# Reading mutations at a nanobody interface with an allophanate hydrolase domain protein

The surface covered by this nanobody was a patchwork of loops, short stretches of strand and helices, with prolines, leucines and aromatic residues lying among charged side chains. It belonged to an allophanate hydrolase C-terminal domain-containing protein from Actinomycetes. All structures and binding effects described here were computed, and none should be taken as a laboratory result.

Target sequence: MALMFFNGGAMRGEPLHHLLAGSPFVTTAKTAPKYRFYAVGDQCPALYPVSHGGASVTGEVYDVSLDALRDKVLPSEPHELELGVVELADGSSAFAMLLRRPYTSHVALRDITEIGDWRAFKASA

Starting nanobody: QLQLVESGGGLVQAGGSMRLSCAASRNITYFEVGWHRQAPGKQRELVAKIFQRYIEYADSVKGRFTISRDNTKNTVYLQMNSLKVEDTAVYYCAAVNLFRGKTYWGQGTQVTVSS

A model of the two together, with the target as the first chain:
Amino acid sequence: MALMFFNGGAMRGEPLHHLLAGSPFVTTAKTAPKYRFYAVGDQCPALYPVSHGGASVTGEVYDVSLDALRDKVLPSEPHELELGVVELADGSSAFAMLLRRPYTSHVALRDITEIGDWRAFKASA
Amino acid sequence: QLQLVESGGGLVQAGGSMRLSCAASRNITYFEVGWHRQAPGKQRELVAKIFQRYIEYADSVKGRFTISRDNTKNTVYLQMNSLKVEDTAVYYCAAVNLFRGKTYWGQGTQVTVSS
């Protein structure tokens, strides 16, 4: 079992929630203020760690089985993302999908850090 | 708007093979796309779906059907092998817009498997 932070399509009520395969919801959470937040192709969210100019990003933490991670979550992530570790606002760590460094110059990448919340971004769009 | 057009259906003998195509009117890289089928008097059921590298099959078709995609052609395929009379149905393509959660459906293509 692994604690994983989700900030997009796998959250409750979002189209990809089924990929969690019934993994238990743990809590709503925010990241520590150390991340930029992007929309890739305006279709999926991506976190990127920074040393300066970061913000907190809203999401949900789930207790994901290793089988669900291997067989469902990782295969469903766009090639621009990779599995990494984030710091949450309470100082704890969780797994999360992070933007790969080569894709920070991707032309379809929208910076939504000032919104910091995928559902809020979708509502404003 | 997203339009989906299924093709490739028809009549085939049991044990035979058939390939369905679902052509999308625009890029579907960030859509979850699936094949569903509805036999007469039955509810529509999922057959297979694909999103990125994630693929899921209904138990009844595992090992016989293969879903694949070609993003350069905005097309998703369903290769159906070892067909059974029970596979007779109208097959529908569906794509889910992950941003808004909207599902788009094609008009369907008939597959008839004769014994």
């Amino acid at each position: 079992m692994a604690l994983m932070f989700f900030n997009g399509g796998a959250m409750r009520g979002e189209p990809l929630h089924h990929l969690l395969a019934g993994s238990p919801f743990v809590t709503t959470a925010k990241t520590a203020p150390k991340y930029r937040f992007y929309a890739v192709g305006d279709q999926c969210p991506a976190l990127y760690p920074v040393s300066h100019g970061g913000a907190s990003v809203t999401g949900e933490v789930y207790d994901v089985s290793l089988d669900a991670l291997r067989d469902k979550v990782l295969p469903s992530e766009p090639h621009e993302l990779e599995l990494g570790v984030v710091e949450l606002a309470d100082g704890s760590s969780a797994f999360a999908m992070l933007l790969r460094r080569p894709y920070t110059s991707h032309v379809a990448l929208r910076d939504i850090t000032e919104i910091g919340d995928w559902r809020a971004f979708k509502a404003s769009a | 708007q997203l339009q989906l057009v299924e093709s490739g259906g028809g009549l085939v003998q049991a044990g035979g093979s058939m390939r369905l195509s679902c052509a999308a009117s625009r890029n579907i890289t960030y859509f979850e796309v699936g094949w569903h089928r509805q036999a007469p008097g039955k509810q529509r059921e999922l057959v297979a779906k694909i999103f990125q590298r994630y693929i899921e099959y209904a138990d009844s078709v595992k090992g016989r059907f293969t879903i694949s995609r070609d993003n350069t052609k905005n097309t998703v395929y369903l290769q159906m092998n070892s067909l059974k009379v029970e596979d007779t149905a109208v097959y529908y393509c569906a794509a889910v817009n992950l941003f808004r959660g909207k599902t788009y459906w094609g008009q369907g293509t008939q597959v008839t498997v004769s014994s």

Residues are numbered sequentially along each chain, without an antibody numbering scheme. Each mutant was built on the best design so far, the incumbent, and compared with it.

## CDR3 and the target's N-terminal loop

The first mutation, G101→R, replaced a CDR3 glycine that only grazed target P15. For this mutant, predicted binding improved, and it became the incumbent. The arginine lay against target P15, hydrogen-bonded to the backbone of G13 and formed a salt bridge with E14, although it also approached the positive K122. The gain plausibly came from having a side chain to cover P15, and need not have depended on charge.

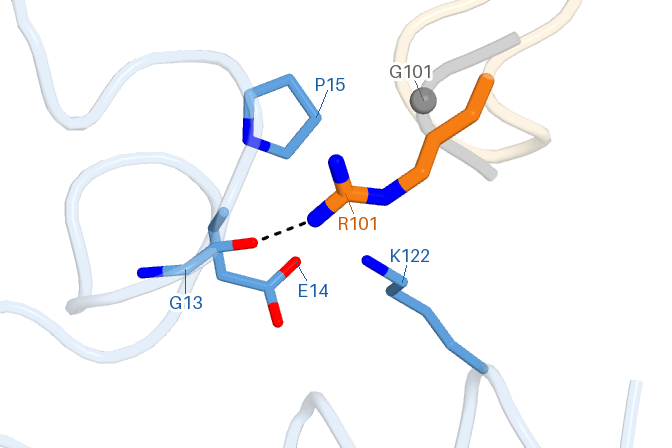
G101→R, with the old residue in gray, the new one in orange and target G13, E14, P15 and K122 in blue. Here and below, any dashes link polar atoms that lie close in one sampled model; some don't hold up in repeat predictions, and the text doesn't count them.

## CDR1 and CDR2 around target P75 to P78

Y30→L and Q52→I were made together. In CDR1, Y30 had touched target V40, Q43, C44 and P78 and hydrogen-bonded to E80, while Q52 in CDR2 had rested on S76, E77 and P78. The pair was predicted to reduce affinity and was dropped. L30 reached only target Q43 and P78, whereas I52 kept its neighbors and added P75. The shrunken footprint cast suspicion on position 30, but this mutant alone could not separate the two effects.

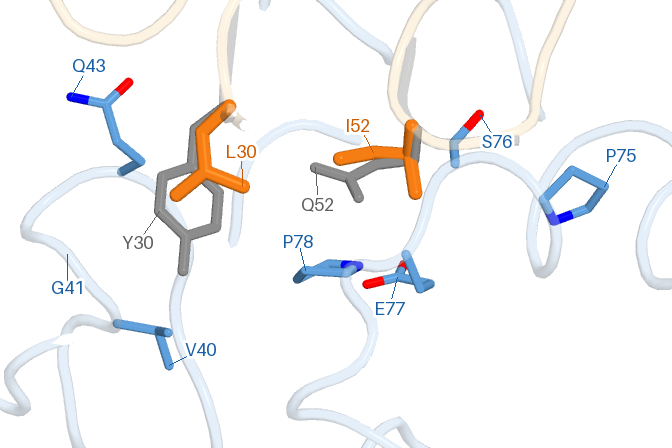
Y30→L and Q52→I beside target V40, Q43 and P75 to P78.

R53→Y altered a CDR2 residue that hydrogen-bonded to the backbone of target L74 and met P75 through both packing and a backbone-to-backbone hydrogen bond. The modelled interface was less stable afterward, so R53 stayed. Tyrosine preserved both interactions with P75 but lost the bond to L74. A bulky, rigid ring may have suited this spot less well than a flexible polar chain.

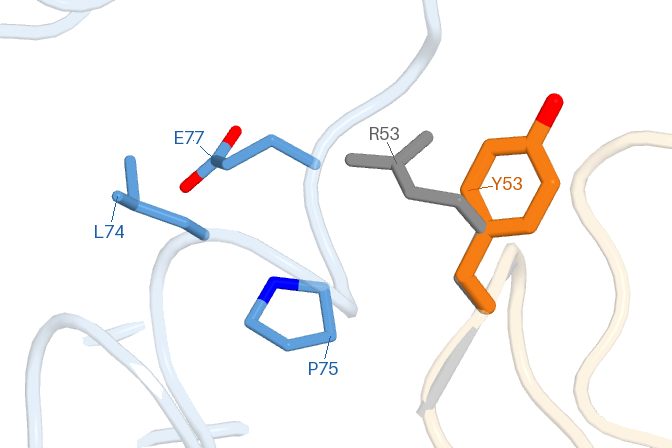
R53→Y with target L74, P75 and E77.

F51→H changed a CDR2 ring that sat against target L16 and S76. The mutant behaved as an improved binder in the prediction and became the incumbent. Histidine touched the same residues, so the contacts did not explain the gain.

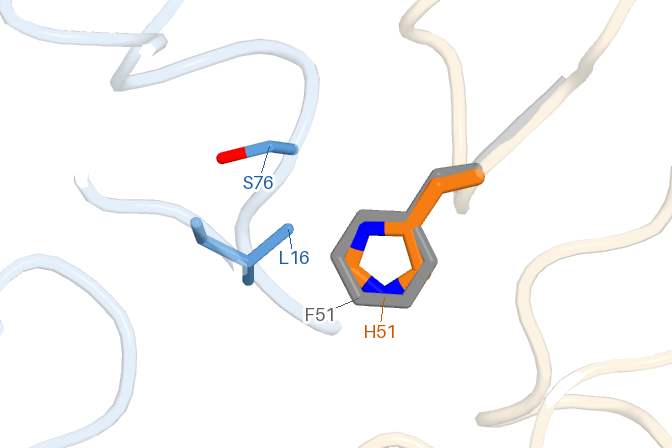
F51→H with target L16 and S76.

H51→Y then replaced that histidine beside target L16 and S76. The mutant was predicted to perform like the incumbent, and H51 was kept. The neighbors were again unchanged. Since the larger tyrosine did about as well, histidine's advantage over phenylalanine was unlikely to be a simple matter of size.

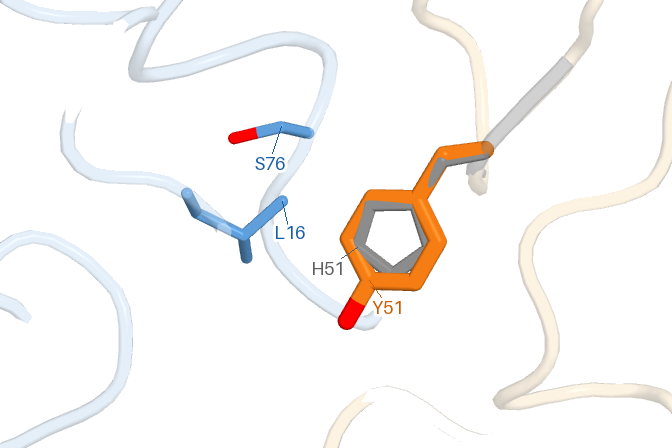
H51→Y with target L16 and S76.

R53→N and Y54→P changed adjacent residues that both made backbone hydrogen bonds with target P75. R53 had also bonded to target L74, and Y54 had packed against L19, K72, P75 and S76. Together the mutations caused a large drop in predicted affinity, and neither was kept. The mutant could not be placed reliably on the target, so its contacts were unknown. Proline lacks a backbone amide hydrogen and restricts loop shape, so it may have disrupted the pairing with P75, though the asparagine could have contributed.

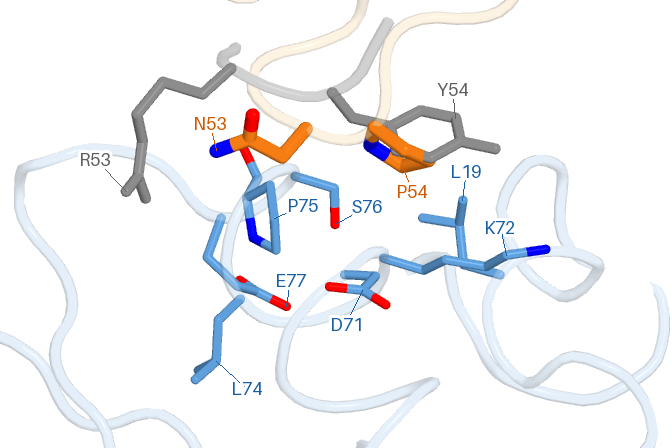
R53→N and Y54→P laid onto the incumbent's pose, near target L19, K72, L74, P75 and S76.

## The target's helices, facing CDR3 and CDR2

F99→Y added a hydroxyl to a CDR3 ring that lay among target Q43, W118, F121, K122 and A125. Predicted binding deteriorated sharply, and F99 stayed. The tyrosine lost target Q43 and W118 and picked up D42, while binder Y30 lost its contact with target C44. The largely nonpolar site probably could not accommodate the hydroxyl, which would have displaced the ring and disturbed CDR1 as well.

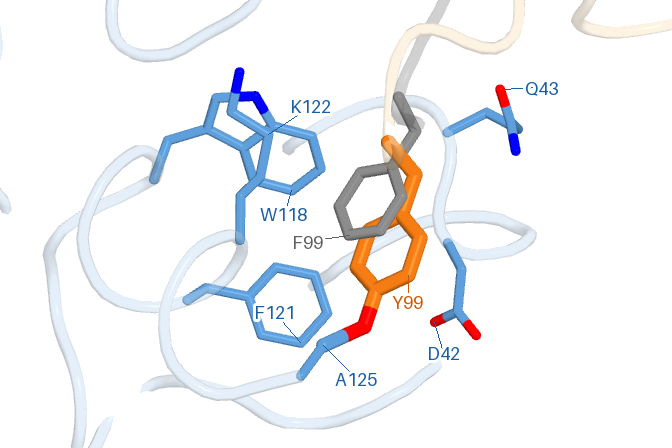
F99→Y among target D42, Q43, W118, F121, K122 and A125.

H51→L and Y54→L exchanged two CDR2 rings for leucines. H51 had touched target L16 and S76, and Y54 had touched L19, K72, P75 and S76. The pair was predicted to enhance affinity, and both mutations entered the incumbent. The leucines kept all those partners, along with the backbone bond from position 54 to target P75. Compact aliphatic side chains may have fitted this leucine and proline surface more snugly, but the contacts showed no difference, and neither mutation could be credited alone.

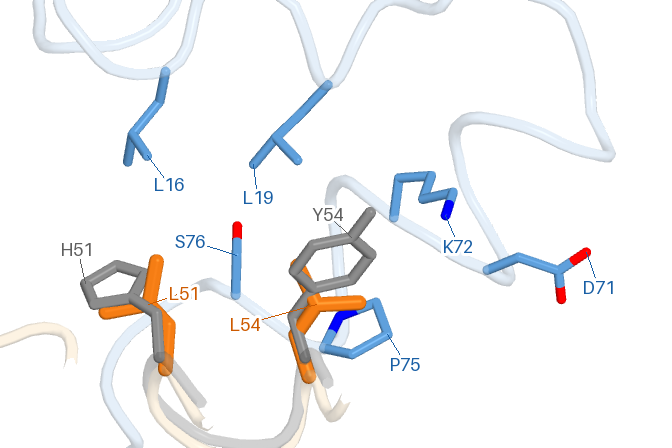
H51→L and Y54→L with target L16, L19, K72, P75 and S76.

## The neighborhood of target P78

Y30→F removed the hydroxyl from a residue that packed against target V40, Q43, C44, P78 and E80 and hydrogen-bonded to E80. The modelled interface was about as stable as before, and Y30 remained. Phenylalanine gave up E80, held the other contacts and added target V107. This suggested that the ring mattered more than the hydrogen bond.

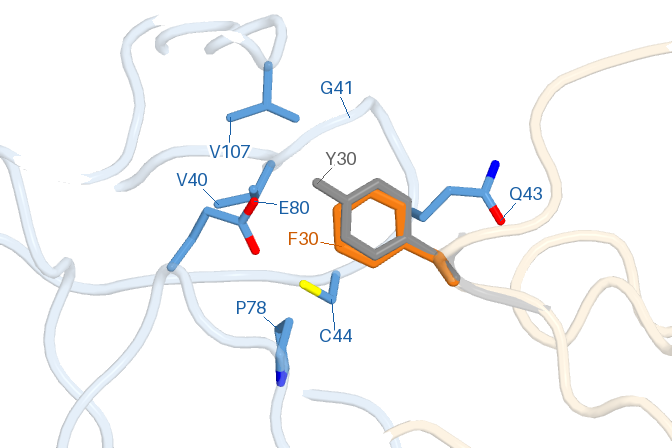
Y30→F with target V40, Q43, C44, P78, E80 and V107.

Q52→N shortened the amide side chain that lay along target S76, E77 and P78. In the prediction it behaved as an equivalent binder, so Q52 was retained. Asparagine lost P78 but gained a hydrogen bond to the backbone of S76, and the two changes may have offset each other.

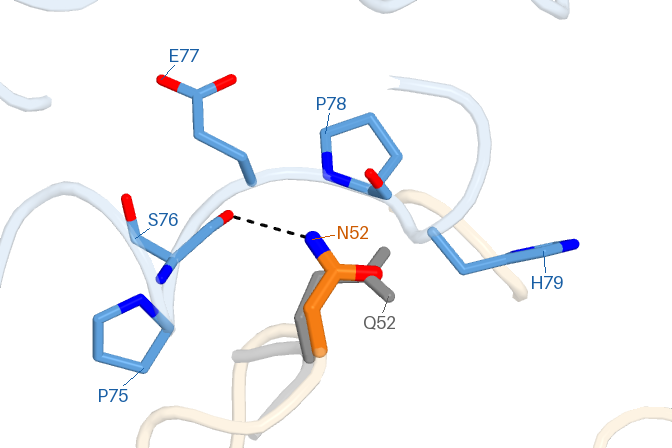
Q52→N alongside target P75 to H79.

## CDR3 between target P15 and K122

L98→N put a polar amide where a leucine had rested on target P15 and L16. The mutant was predicted to underperform the incumbent and was set aside. Asparagine still touched both residues. Elsewhere, binder L54 lost target L19, and binder R101 regained the salt bridge to target E14, which the incumbent's model lacked. The likely cost was placing an amide against nonpolar side chains that offered it no hydrogen bonds.

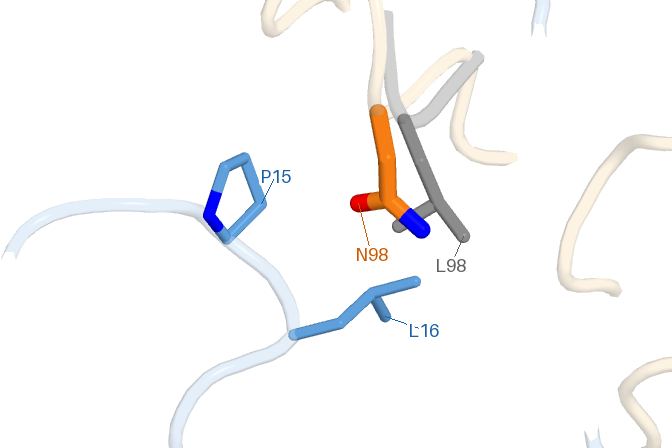
L98→N with target P15 and L16.

F99→A removed the ring that contacted target Q43, W118, F121, K122 and A125. The change was computed to be roughly affinity-neutral, and the incumbent kept F99. Alanine touched only Q43, but CDR1 made new contacts: Y30 reached target G41 and formed a backbone hydrogen bond to Q43, and binder F31 also met Q43. These gains may have compensated for the missing ring. Emptying this site was evidently easier to absorb than adding a hydroxyl to it.

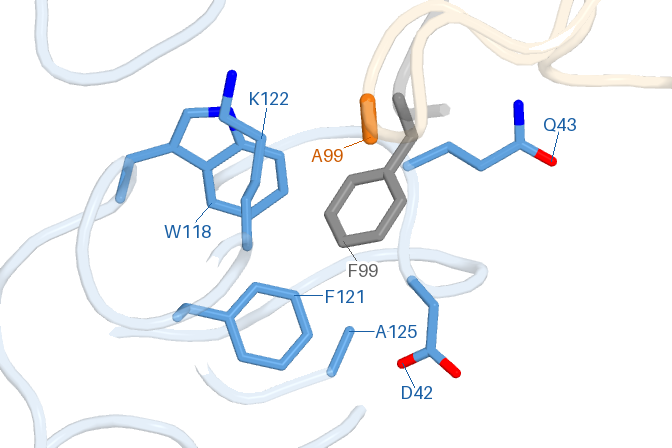
F99→A among target D42, Q43, W118, F121, K122 and A125.

R101→Q removed the charge from a residue that lay on target P15, bonded to the backbone of G13 and sat near K122. Predicted binding persisted essentially unchanged, and R101 stayed. Glutamine kept only the P15 contact, which binder L98 now lost. This supported the idea that covering P15 was the main advantage over glycine, although relief of repulsion from K122 could also have balanced the lost bond.

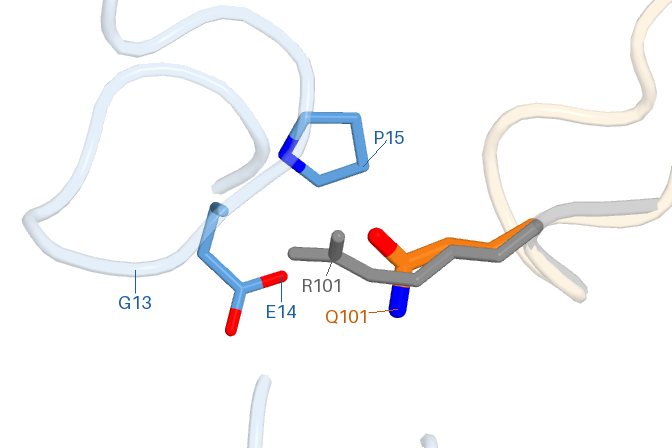
R101→Q with target G13, E14 and P15.

## The CDR1 and CDR2 footprint

Y30→L, this time alone, replaced the ring that spanned target V40, Q43, C44, P78 and E80. It was predicted to reduce affinity and was not kept. Leucine again reached only Q43 and P78. Because phenylalanine had been tolerated, the loss was best explained by the missing aromatic surface against V40 and C44. This mutation could also account for the earlier result with Q52→I, whose own effect remained unknown.

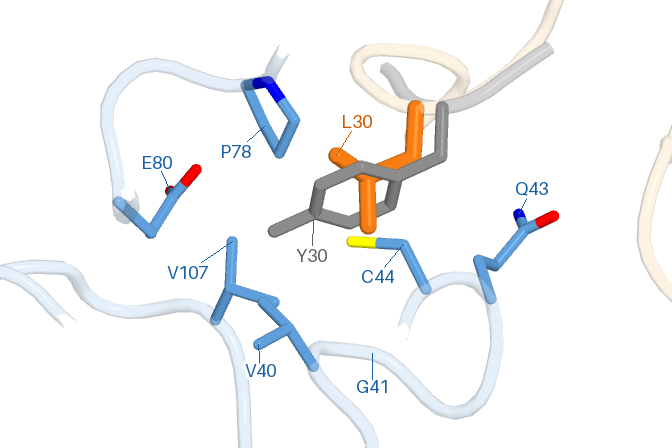
Y30→L with target V40, Q43, C44, P78 and E80.

R53→Q replaced the arginine that bonded to the backbones of target L74 and P75 and packed against P75. The modelled interface was about as stable as before, leaving R53 in place. Glutamine kept the P75 interactions and lost the L74 bond, while binder Y30 gained target G41. Neither the charge nor that bond seemed essential, so the earlier penalty for tyrosine more likely arose from its shape.

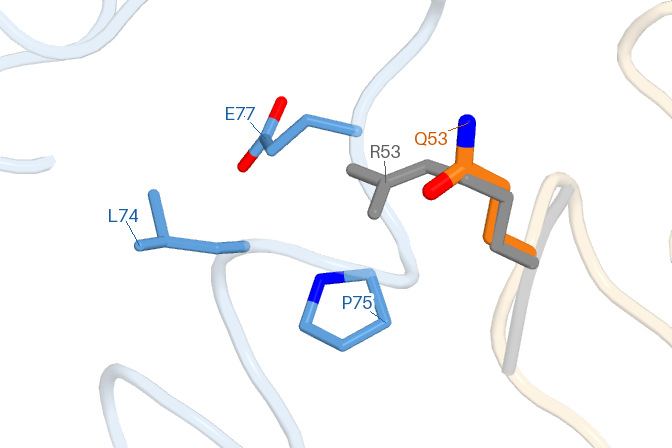
R53→Q with target L74, P75 and E77.

L54→R introduced a charge where leucine had touched target L19, K72, P75 and S76. The mutant behaved as a compromised binder in the prediction, and L54 was retained. Arginine preserved the backbone bond to P75, but lost S76 and brought its positive charge close to K72. Repulsion and a poorer match to the nonpolar patch were the likely causes.

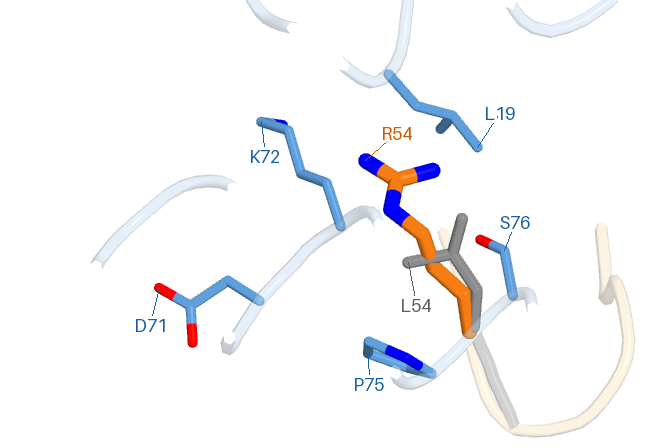
L54→R with target L19, D71, K72, P75 and S76.

## The interface as a whole

The best design carried G101→R, Y54→L and F51→L, the last reached by way of histidine. Its predicted binding was far better than that of the starting nanobody, and its interface was modelled with confidence.

Final nanobody: QLQLVESGGGLVQAGGSMRLSCAASRNITYFEVGWHRQAPGKQRELVAKILQRLIEYADSVKGRFTISRDNTKNTVYLQMNSLKVEDTAVYYCAAVNLFRRKTYWGQGTQVTVSS

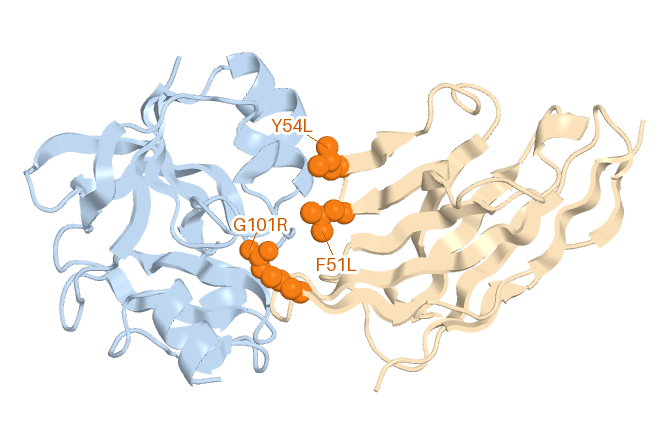
The final complex, with the target in pale blue, the binder in pale orange and the side chains that differ from the start as orange spheres.

The predictions favored nonpolar packing from all three CDRs, supported by backbone hydrogen bonds from binder positions 53 and 54 to target P75. Position 30 needed an aromatic ring, tyrosine or phenylalanine, to span target V40, C44 and P78. Leucines at 51 and 54 were favored as a pair against target L16, L19 and P75, and leucine at 98 suited target P15 and L16.

Long polar side chains, arginine or glutamine, served at binder positions 53 and 101, and either amide served at 52. Position 99 accepted phenylalanine or alanine but fared very poorly with tyrosine. The predictions also argued against leucine at 30, tyrosine at 53, asparagine at 98, glycine at 101, a positive charge at 54 beside target K72, and especially the combination of asparagine at 53 with proline at 54, where the binder's backbone met the target's.